# Mutating an antibody Fv against a DNA starvation/stationary phase protection protein

The target is the DNA starvation/stationary phase protection protein from Planctomycetota bacterium.

Target sequence: MRQQPLDQDLAALLADYQVLYMKLRGYHWTVTGPLFFGLHAKFEELYDEAAEKVDALAERLAARGARPPVTLREQLALARLKEDAGQPSANDMVRNVATDLETLNVSLRALEQAATRAGDAATQNLVQGYADGQEKTIWMLRAFLHG

Starting Fv, with heavy (HC) and light (LC) chains each numbered sequentially: VH: EVQLQESGPSLVKPSQTLSLTCSVTGDSITRGAWSWIRKFPGNKLEYMGYIYLRGRTGYHPSLKSRISITRDTSKNQHYLQLSSVTTEDTATYYCANVYFSYWGEGTLVTVSA VL: DIVLTQSPATLSVTPGDSVSLSCRASQSVFSFFHWYQQKSHESPRLLIKYAKKLESGIPSRFSGSGSGTDFTLSINSVETEDFGMYFCQQFLLGPVTFGGGTKLEIK

Predicted structure:
Amino acid sequence: MRQQPLDQDLAALLADYQVLYMKLRGYHWTVTGPLFFGLHAKFEELYDEAAEKVDALAERLAARGARPPVTLREQLALARLKEDAGQPSANDMVRNVATDLETLNVSLRALEQAATRAGDAATQNLVQGYADGQEKTIWMLRAFLHG
Amino acid sequence: EVQLQESGPSLVKPSQTLSLTCSVTGDSITRGAWSWIRKFPGNKLEYMGYIYLRGRTGYHPSLKSRISITRDTSKNQHYLQLSSVTTEDTATYYCANVYFSYWGEGTLVTVSA
Amino acid sequence: DIVLTQSPATLSVTPGDSVSLSCRASQSVFSFFHWYQQKSHESPRLLIKYAKKLESGIPSRFSGSGSGTDFTLSINSVETEDFGMYFCQQFLLGPVTFGGGTKLEIK
């Protein structure tokens, strides 16, 4: 069965949020130093948000008549974001998350345009909201590094 | 429902080590991080430190030379030790989770000769 | 250390009054900031998370506002059970610090 191009983009986006989710969980577990309290809490907030986005994207795919990727192997194969097996500093964790959100925003804006061309207002609205929220998060994370 | 309860001596002599136990029910102490806080006479609260994964700790800098937070996961307890106490360590001692959403009842420890 | 300064130290009110309690941080803590209530002979109780988010089970007459350095806890129509101590807390940067408290007492 051939998937439509929009469905392929949605599945890749879902997979990216799953990789981000696990990265944020790892950072939540491993962060140390004077920024522990703030970042421990913030990384949990962010991975809860990523989990909600994974769910919403899976349901959007199902609503379009497409099957979401349901195994970790499938999701890792689809994701553009890379896992982090290293031991980054607290500041590097923040930089990595901000960079990943910037990468996702590029994908979200491309998907928004594709959804508009396809007349898929539901997908357009979904990814537009994600991009807007993530811009605010990126600003906060960049300010966190300079504060 | 998560519940925390402090226990230990209510009176400690100067120069001795204050030792308190926090017993946790309703959750495993291997989940999340766990903290000690004290409240001095006059209502001043001071965060003392935490214990987290694999026994990793973080301490208030002014206490770092005197404080030890440890745990026993088989008893679901974590412990505070504060060495070389003075009368200025007289306070009500609380344990809490790292997000401060669950607090123990508190135990008053008086340091006097 | 980040110093939190609460004002006023004591606030005397009649039940039914609306009040605001202030907390100022010595440097920006963004929204890494909580409010607590502590009644006589009780443990502190978390009221407001992240400056503005009402904790589950806390009555809606409590609200929080502010970010950065200036924070306000508001109680709309004070009830008799609201009298006690109120503390602010920052958790952006270790050590975690608390304000000196505001005592809310009956007039």

All structures and effects described here came from computer prediction, and none was measured in a laboratory.

## Mutant 1: HC Tyr52→Phe, LC Phe30→Leu, LC Leu92→His

In the starting design, the initial reference, HC Tyr52 hydrogen-bonded to the target's His28 backbone and lay against Trp29, Phe36 and His40. LC Phe30 contacted target Ala143 and Phe144, and LC Leu92 also met Phe144.

The result was a large predicted loss, with no reliable binding pose. Removing the tyrosine hydroxyl may have cost a hydrogen bond, but both LC mutations also altered a hydrophobic contact.

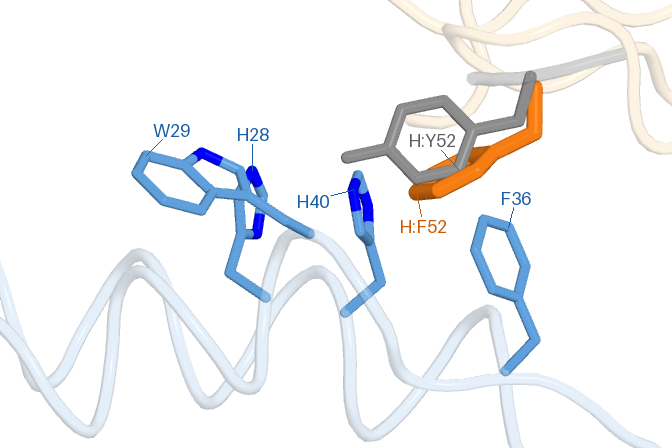
HC Tyr52→Phe near target His28, Trp29, Phe36 and His40, with the old side chain gray, the new one orange and target residues blue. The close-ups each come from a single predicted structure, whose polar contacts are dashed; the description keeps to bonds found in a majority of the models.

## Mutant 2: HC Tyr52→His, LC Phe30→Trp, LC Tyr50→Gln

HC Tyr52 and LC Phe30 received different rings, while LC Tyr50, which only grazed target Ala41, became glutamine.

Again the predicted loss was large and the pose uncertain. Histidine is shorter than tyrosine and tryptophan bulkier than phenylalanine, so either might have fitted poorly.

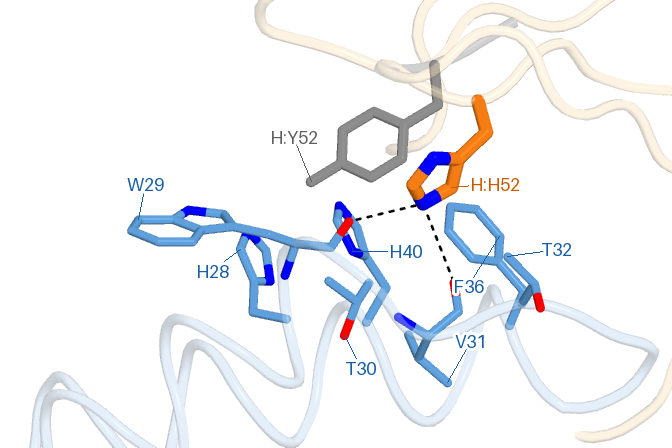
HC Tyr52→His near target His28, Trp29, Phe36 and His40.

## Mutant 3: HC Val98→Thr

HC Val98, in CDR-H3, rested against target Phe37. Threonine has nearly the same shape, with a hydroxyl replacing one methyl.

This small change brought a large predicted loss and left no dependable pose. In this background, a polar group beside Phe37 may have been unwelcome.

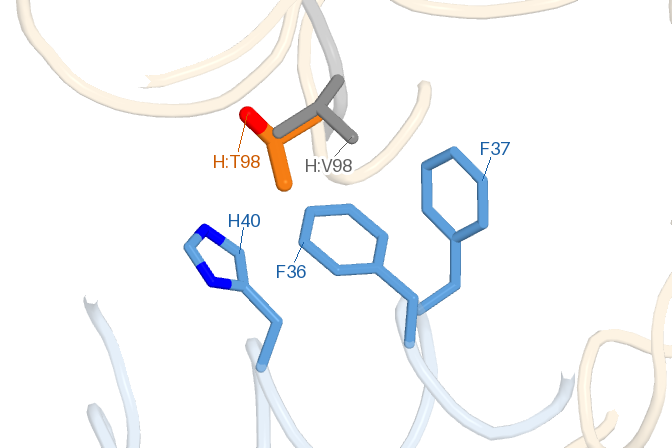
HC Val98→Thr near target Phe36, Phe37 and His40.

## Mutant 4: LC Ser31→Asp

LC Ser31, in CDR-L1, had no consistent contact with the target.

Aspartate gave a predicted gain, and this mutant became the reference. The new side chain merely brushed target Met140, too little to explain the result. Attraction to target Lys42 is conceivable, although no salt bridge appeared.

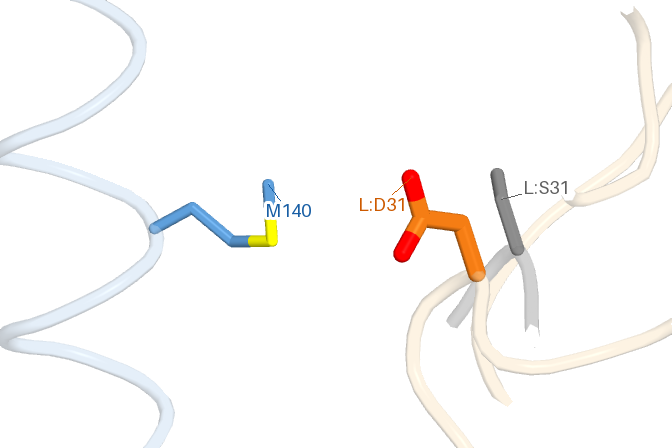
LC Ser31→Asp beside target Met140.

## Mutant 5: HC Thr30→Ser, HC Val98→Thr, LC Gly94→Leu

HC Thr30 made no lasting target contact, and HC Val98 lay against target Phe37. LC Gly94, in CDR-L3, shared a backbone hydrogen bond with target Pro34.

Together the mutations yielded a predicted gain, and all three joined LC Asp31 in the reference. LC Leu94 kept the backbone bond and added packing against target Pro34 and Phe37. HC Ser30 stayed uninvolved, and HC Thr98 only skimmed target Phe37 and His40. HC Ala33 gained contacts with target Phe36 and Phe37, while LC Phe91 stopped packing against target Gly38.

Leucine's added hydrophobic surface is a plausible contributor, but it was not tested alone. The threonine that had fared badly in mutant 3 was tolerated here, so its effect evidently depended on context.

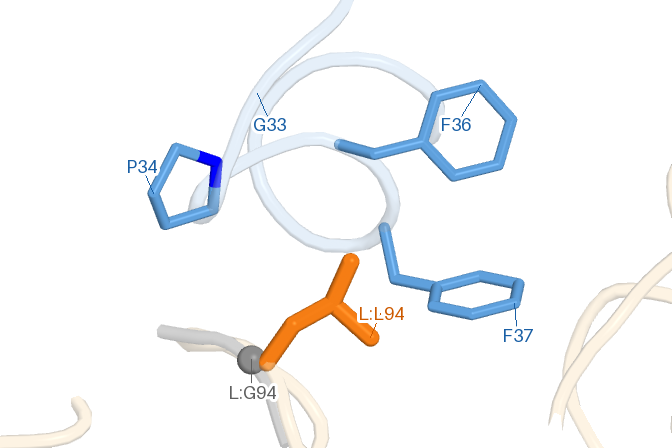
LC Gly94→Leu near target Gly33, Pro34, Phe36 and Phe37.

## Mutant 6: HC Tyr50→Phe, HC Tyr99→Lys, LC Val96→Phe

HC Tyr50 contacted target Phe36 and Phe37, and LC Val96 met Phe37. HC Tyr99 lay along target His40 and Ala41, hydrogen-bonding to their backbone and to Glu44.

A large predicted loss followed. Both new phenylalanines kept their predecessors' partners. HC Lys99 formed salt bridges with target Glu44 and Asp48 but gave up His40 and Ala41, and HC Tyr52 lost its bond to target His28. The new charge pairs apparently could not make up for these losses.

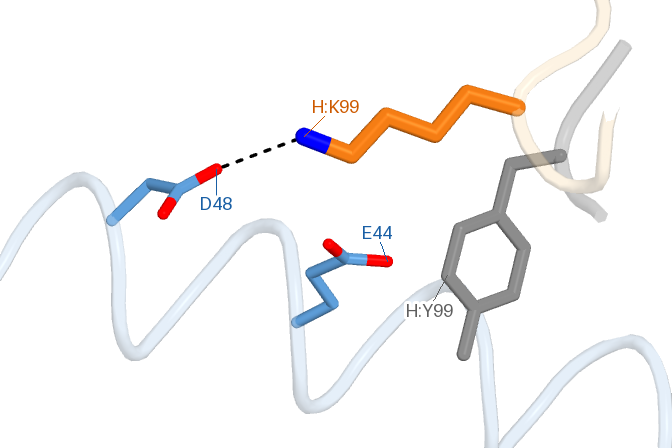
HC Tyr99→Lys near target Glu44 and Asp48, with the old binder laid onto the new pose.

## Mutant 7: HC Ser35→Ala, LC Phe32→Trp, LC Phe91→Tyr

HC Ser35 lightly touched target Phe37, and LC Phe32 sat against target Gly38 and Phe144. LC Phe91 contacted target Phe37 and shared a backbone hydrogen bond with Gly38.

The combination produced a large predicted loss. LC Trp32 exchanged target Phe144 for Lys42, LC Tyr91 kept its contacts, and HC Ala35 made none consistently. HC Ala33 also lost target Phe37, and HC Tyr99 its bond to target His40. The larger rings may have nudged the binder out of register.

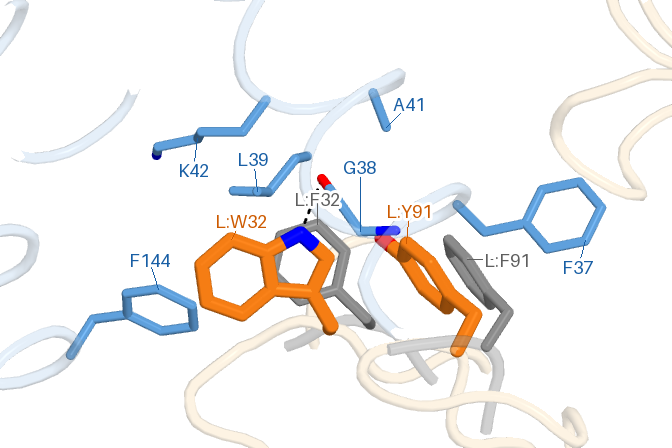
LC Phe32→Trp and LC Phe91→Tyr near target Phe37, Gly38, Lys42 and Phe144.

## Mutant 8: HC Tyr99→Ser, LC Phe30→Ala, LC Val96→Glu

HC Tyr99 engaged target His40, Ala41 and Glu44, LC Phe30 met target Ala143, and LC Val96 bordered target Phe37.

The predicted loss was large, and no convincing pose emerged. Removing two rings while placing a charge beside Phe37 probably stripped away too much hydrophobic contact.

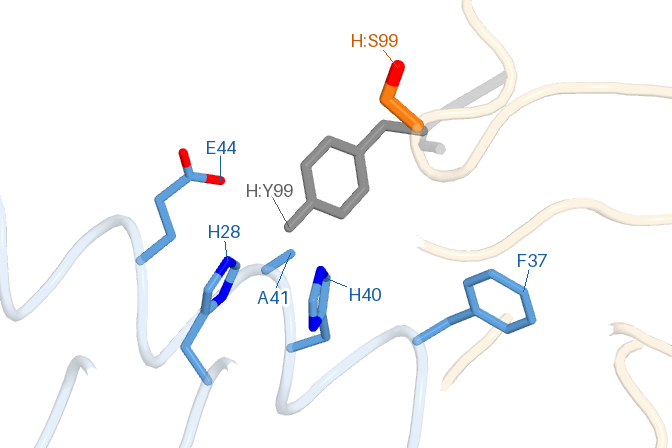
HC Tyr99→Ser near target His40, Ala41 and Glu44.

## Mutant 9: HC Ala33→Tyr, LC Phe91→Leu, LC Leu92→Arg

HC Ala33 touched target Phe36 and Phe37, LC Phe91 engaged target Phe37 and Gly38, and LC Leu92 contacted target Leu35 and Phe144.

These mutations led to a large predicted loss. HC Tyr33 additionally reached target His40, while HC Tyr99 lost its bond to that residue. LC Leu91 kept its partners, but LC Arg92 left both of its own for a hydrogen bond to the target's Gly147 backbone. Crowding near His40 or lost hydrophobic packing could have been responsible.

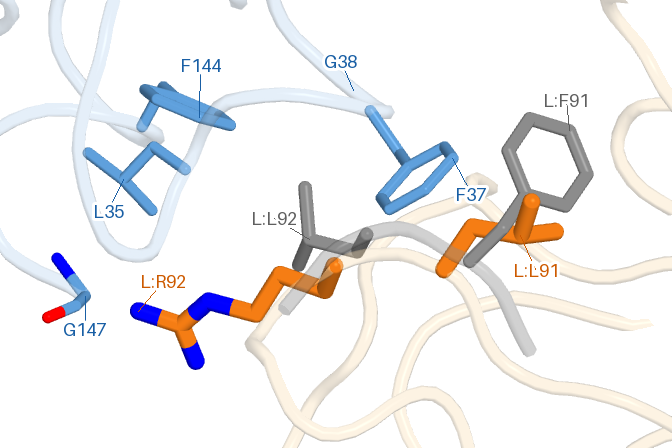
LC Leu92→Arg and LC Phe91→Leu near target Leu35, Phe37, Gly38, Phe144 and Gly147.

## Mutant 10: HC Tyr50→Asn, HC Leu53→Ser, LC Phe91→Glu

HC Tyr50 covered target Phe36 and Phe37, HC Leu53 leaned on target Trp29, and LC Phe91 flanked target Phe37.

This mutant showed a large predicted loss and could not be placed with confidence. Each mutation put a smaller, more polar side chain against an aromatic surface, which likely left that surface poorly matched.

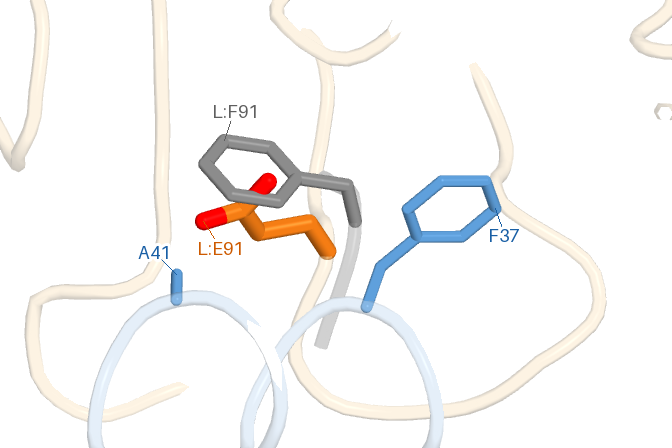
LC Phe91→Glu near target Phe37 and Ala41, with the mutant laid onto the reference's pose.

## Mutant 11: HC Tyr99→Arg

Only HC Tyr99 changed, the residue that spanned target His40, Ala41 and Glu44 in the reference.

Arginine caused a large predicted loss. It formed a salt bridge with target Glu44 but surrendered the packing and backbone bonds at His40 and Ala41. This single mutation suggests that tyrosine's ring and hydroxyl were worth more than charge complementarity, consistent with the lysine and serine mutants.

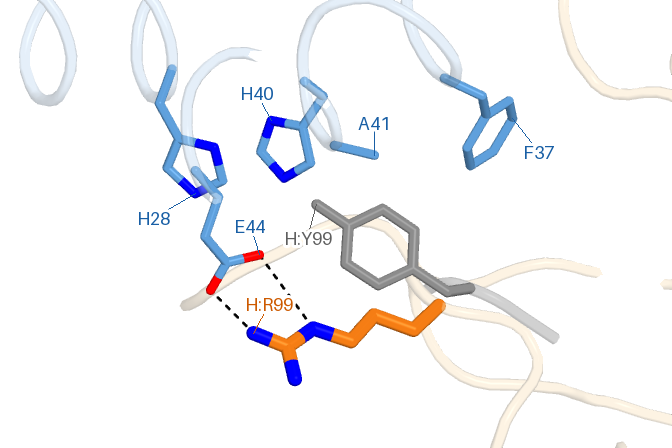
HC Tyr99→Arg near target His40, Ala41 and Glu44.

## Mutant 12: LC Leu92→Lys

LC Leu92, in CDR-L3, lay against target Leu35 and Phe144.

Predicted binding was essentially unchanged, so the reference kept leucine. LC Lys92 retained target Phe144 and hydrogen-bonded to the Gly147 backbone, though both it and LC Leu93 lost target Leu35. Lysine's aliphatic stem probably stood in partly for leucine. The histidine and arginine tried here had come with other mutations, so their individual effects remained unknown.

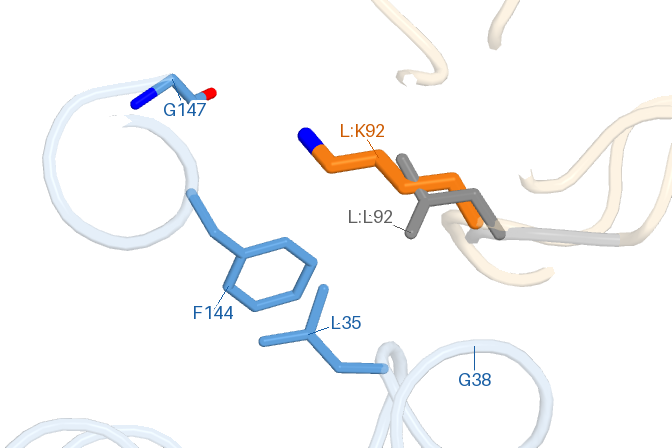
LC Leu92→Lys near target Leu35, Phe144 and Gly147.

## Mutant 13: HC Thr98→Leu, HC Tyr99→Gln, LC Leu94→Glu

HC Thr98 grazed target Phe37 and His40, and HC Tyr99 engaged target His40, Ala41 and Glu44. LC Leu94 rested on target Pro34 and Phe37.

The outcome was a large predicted loss. HC Leu98 packed against target Phe36, Phe37 and His40, but HC Gln99 kept only the bond to target Glu44, and LC Glu94 only the backbone bond to target Pro34. HC Ala33 and HC Tyr50 also lost target Phe37. These losses seem to have outweighed leucine's new contacts.

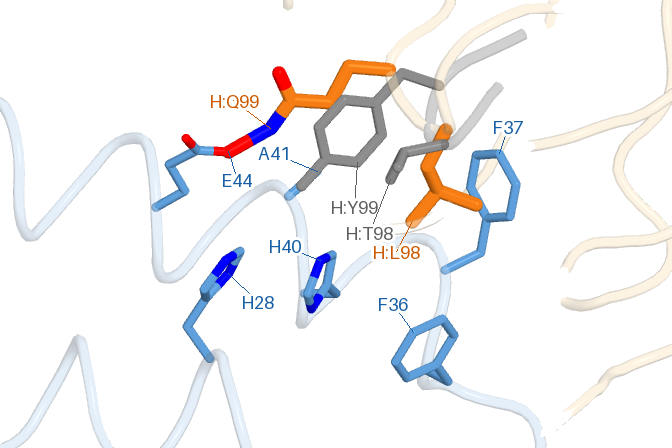
HC Tyr99→Gln and HC Thr98→Leu near target Phe36, Phe37, His40, Ala41 and Glu44.

## Mutant 14: HC Leu53→Val, LC Phe91→Glu, LC Val96→Phe

HC Leu53 contacted target Trp29, while LC Phe91 and LC Val96 both bordered target Phe37.

A large predicted loss resulted, without a trustworthy pose. As in mutant 10, a carboxylate beside Phe37 is a likely suspect, although both mutants also shortened HC Leu53.

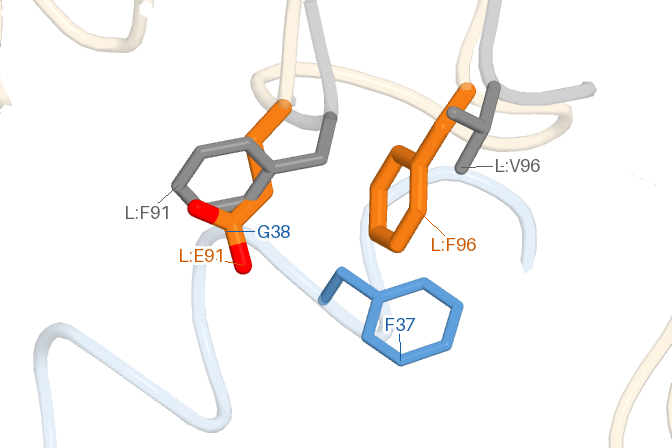
LC Phe91→Glu and LC Val96→Phe near target Phe37 and Gly38, with the mutant laid onto the reference's pose.

## The resulting design

Mutant 5 was the best overall, carrying HC Thr30→Ser, HC Val98→Thr, LC Ser31→Asp and LC Gly94→Leu. It showed a large predicted gain over the start, with a moderately confident interface.

Final sequence: VH: EVQLQESGPSLVKPSQTLSLTCSVTGDSISRGAWSWIRKFPGNKLEYMGYIYLRGRTGYHPSLKSRISITRDTSKNQHYLQLSSVTTEDTATYYCANTYFSYWGEGTLVTVSA VL: DIVLTQSPATLSVTPGDSVSLSCRASQSVFDFFHWYQQKSHESPRLLIKYAKKLESGIPSRFSGSGSGTDFTLSINSVETEDFGMYFCQQFLLLPVTFGGGTKLEIK

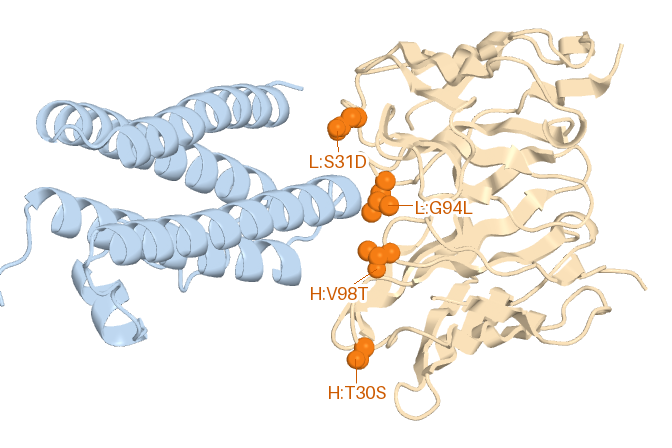
The whole final complex, with the target pale blue, the binder pale orange and side chains that differ from the start as orange spheres.

## What this target wants from a binder

The predictions favored a hydrophobic enclosure around target Phe37, built from HC Ala33, Tyr47, Tyr50 and Phe100 with LC Phe91, Leu94 and Val96. Backbone hydrogen bonds from LC positions 91 and 94 to target Gly38 and Pro34 framed it.

Two tyrosines combined packing with hydrogen bonding: HC Tyr52 at target His28 and Trp29, and HC Tyr99 at target His40, Ala41 and Glu44. Every mutant replacing either showed a large predicted loss, although only position 99 was tested alone. Nonpolar LC Phe30, Phe32 and Leu92 covered target Ala143 and Phe144, with lysine tolerated at position 92. Aspartate was favored at LC position 31.

The predictions argued against trading HC Tyr99 for a salt bridge and, less directly, against acidic side chains beside target Phe37 or bulkier rings in already packed positions.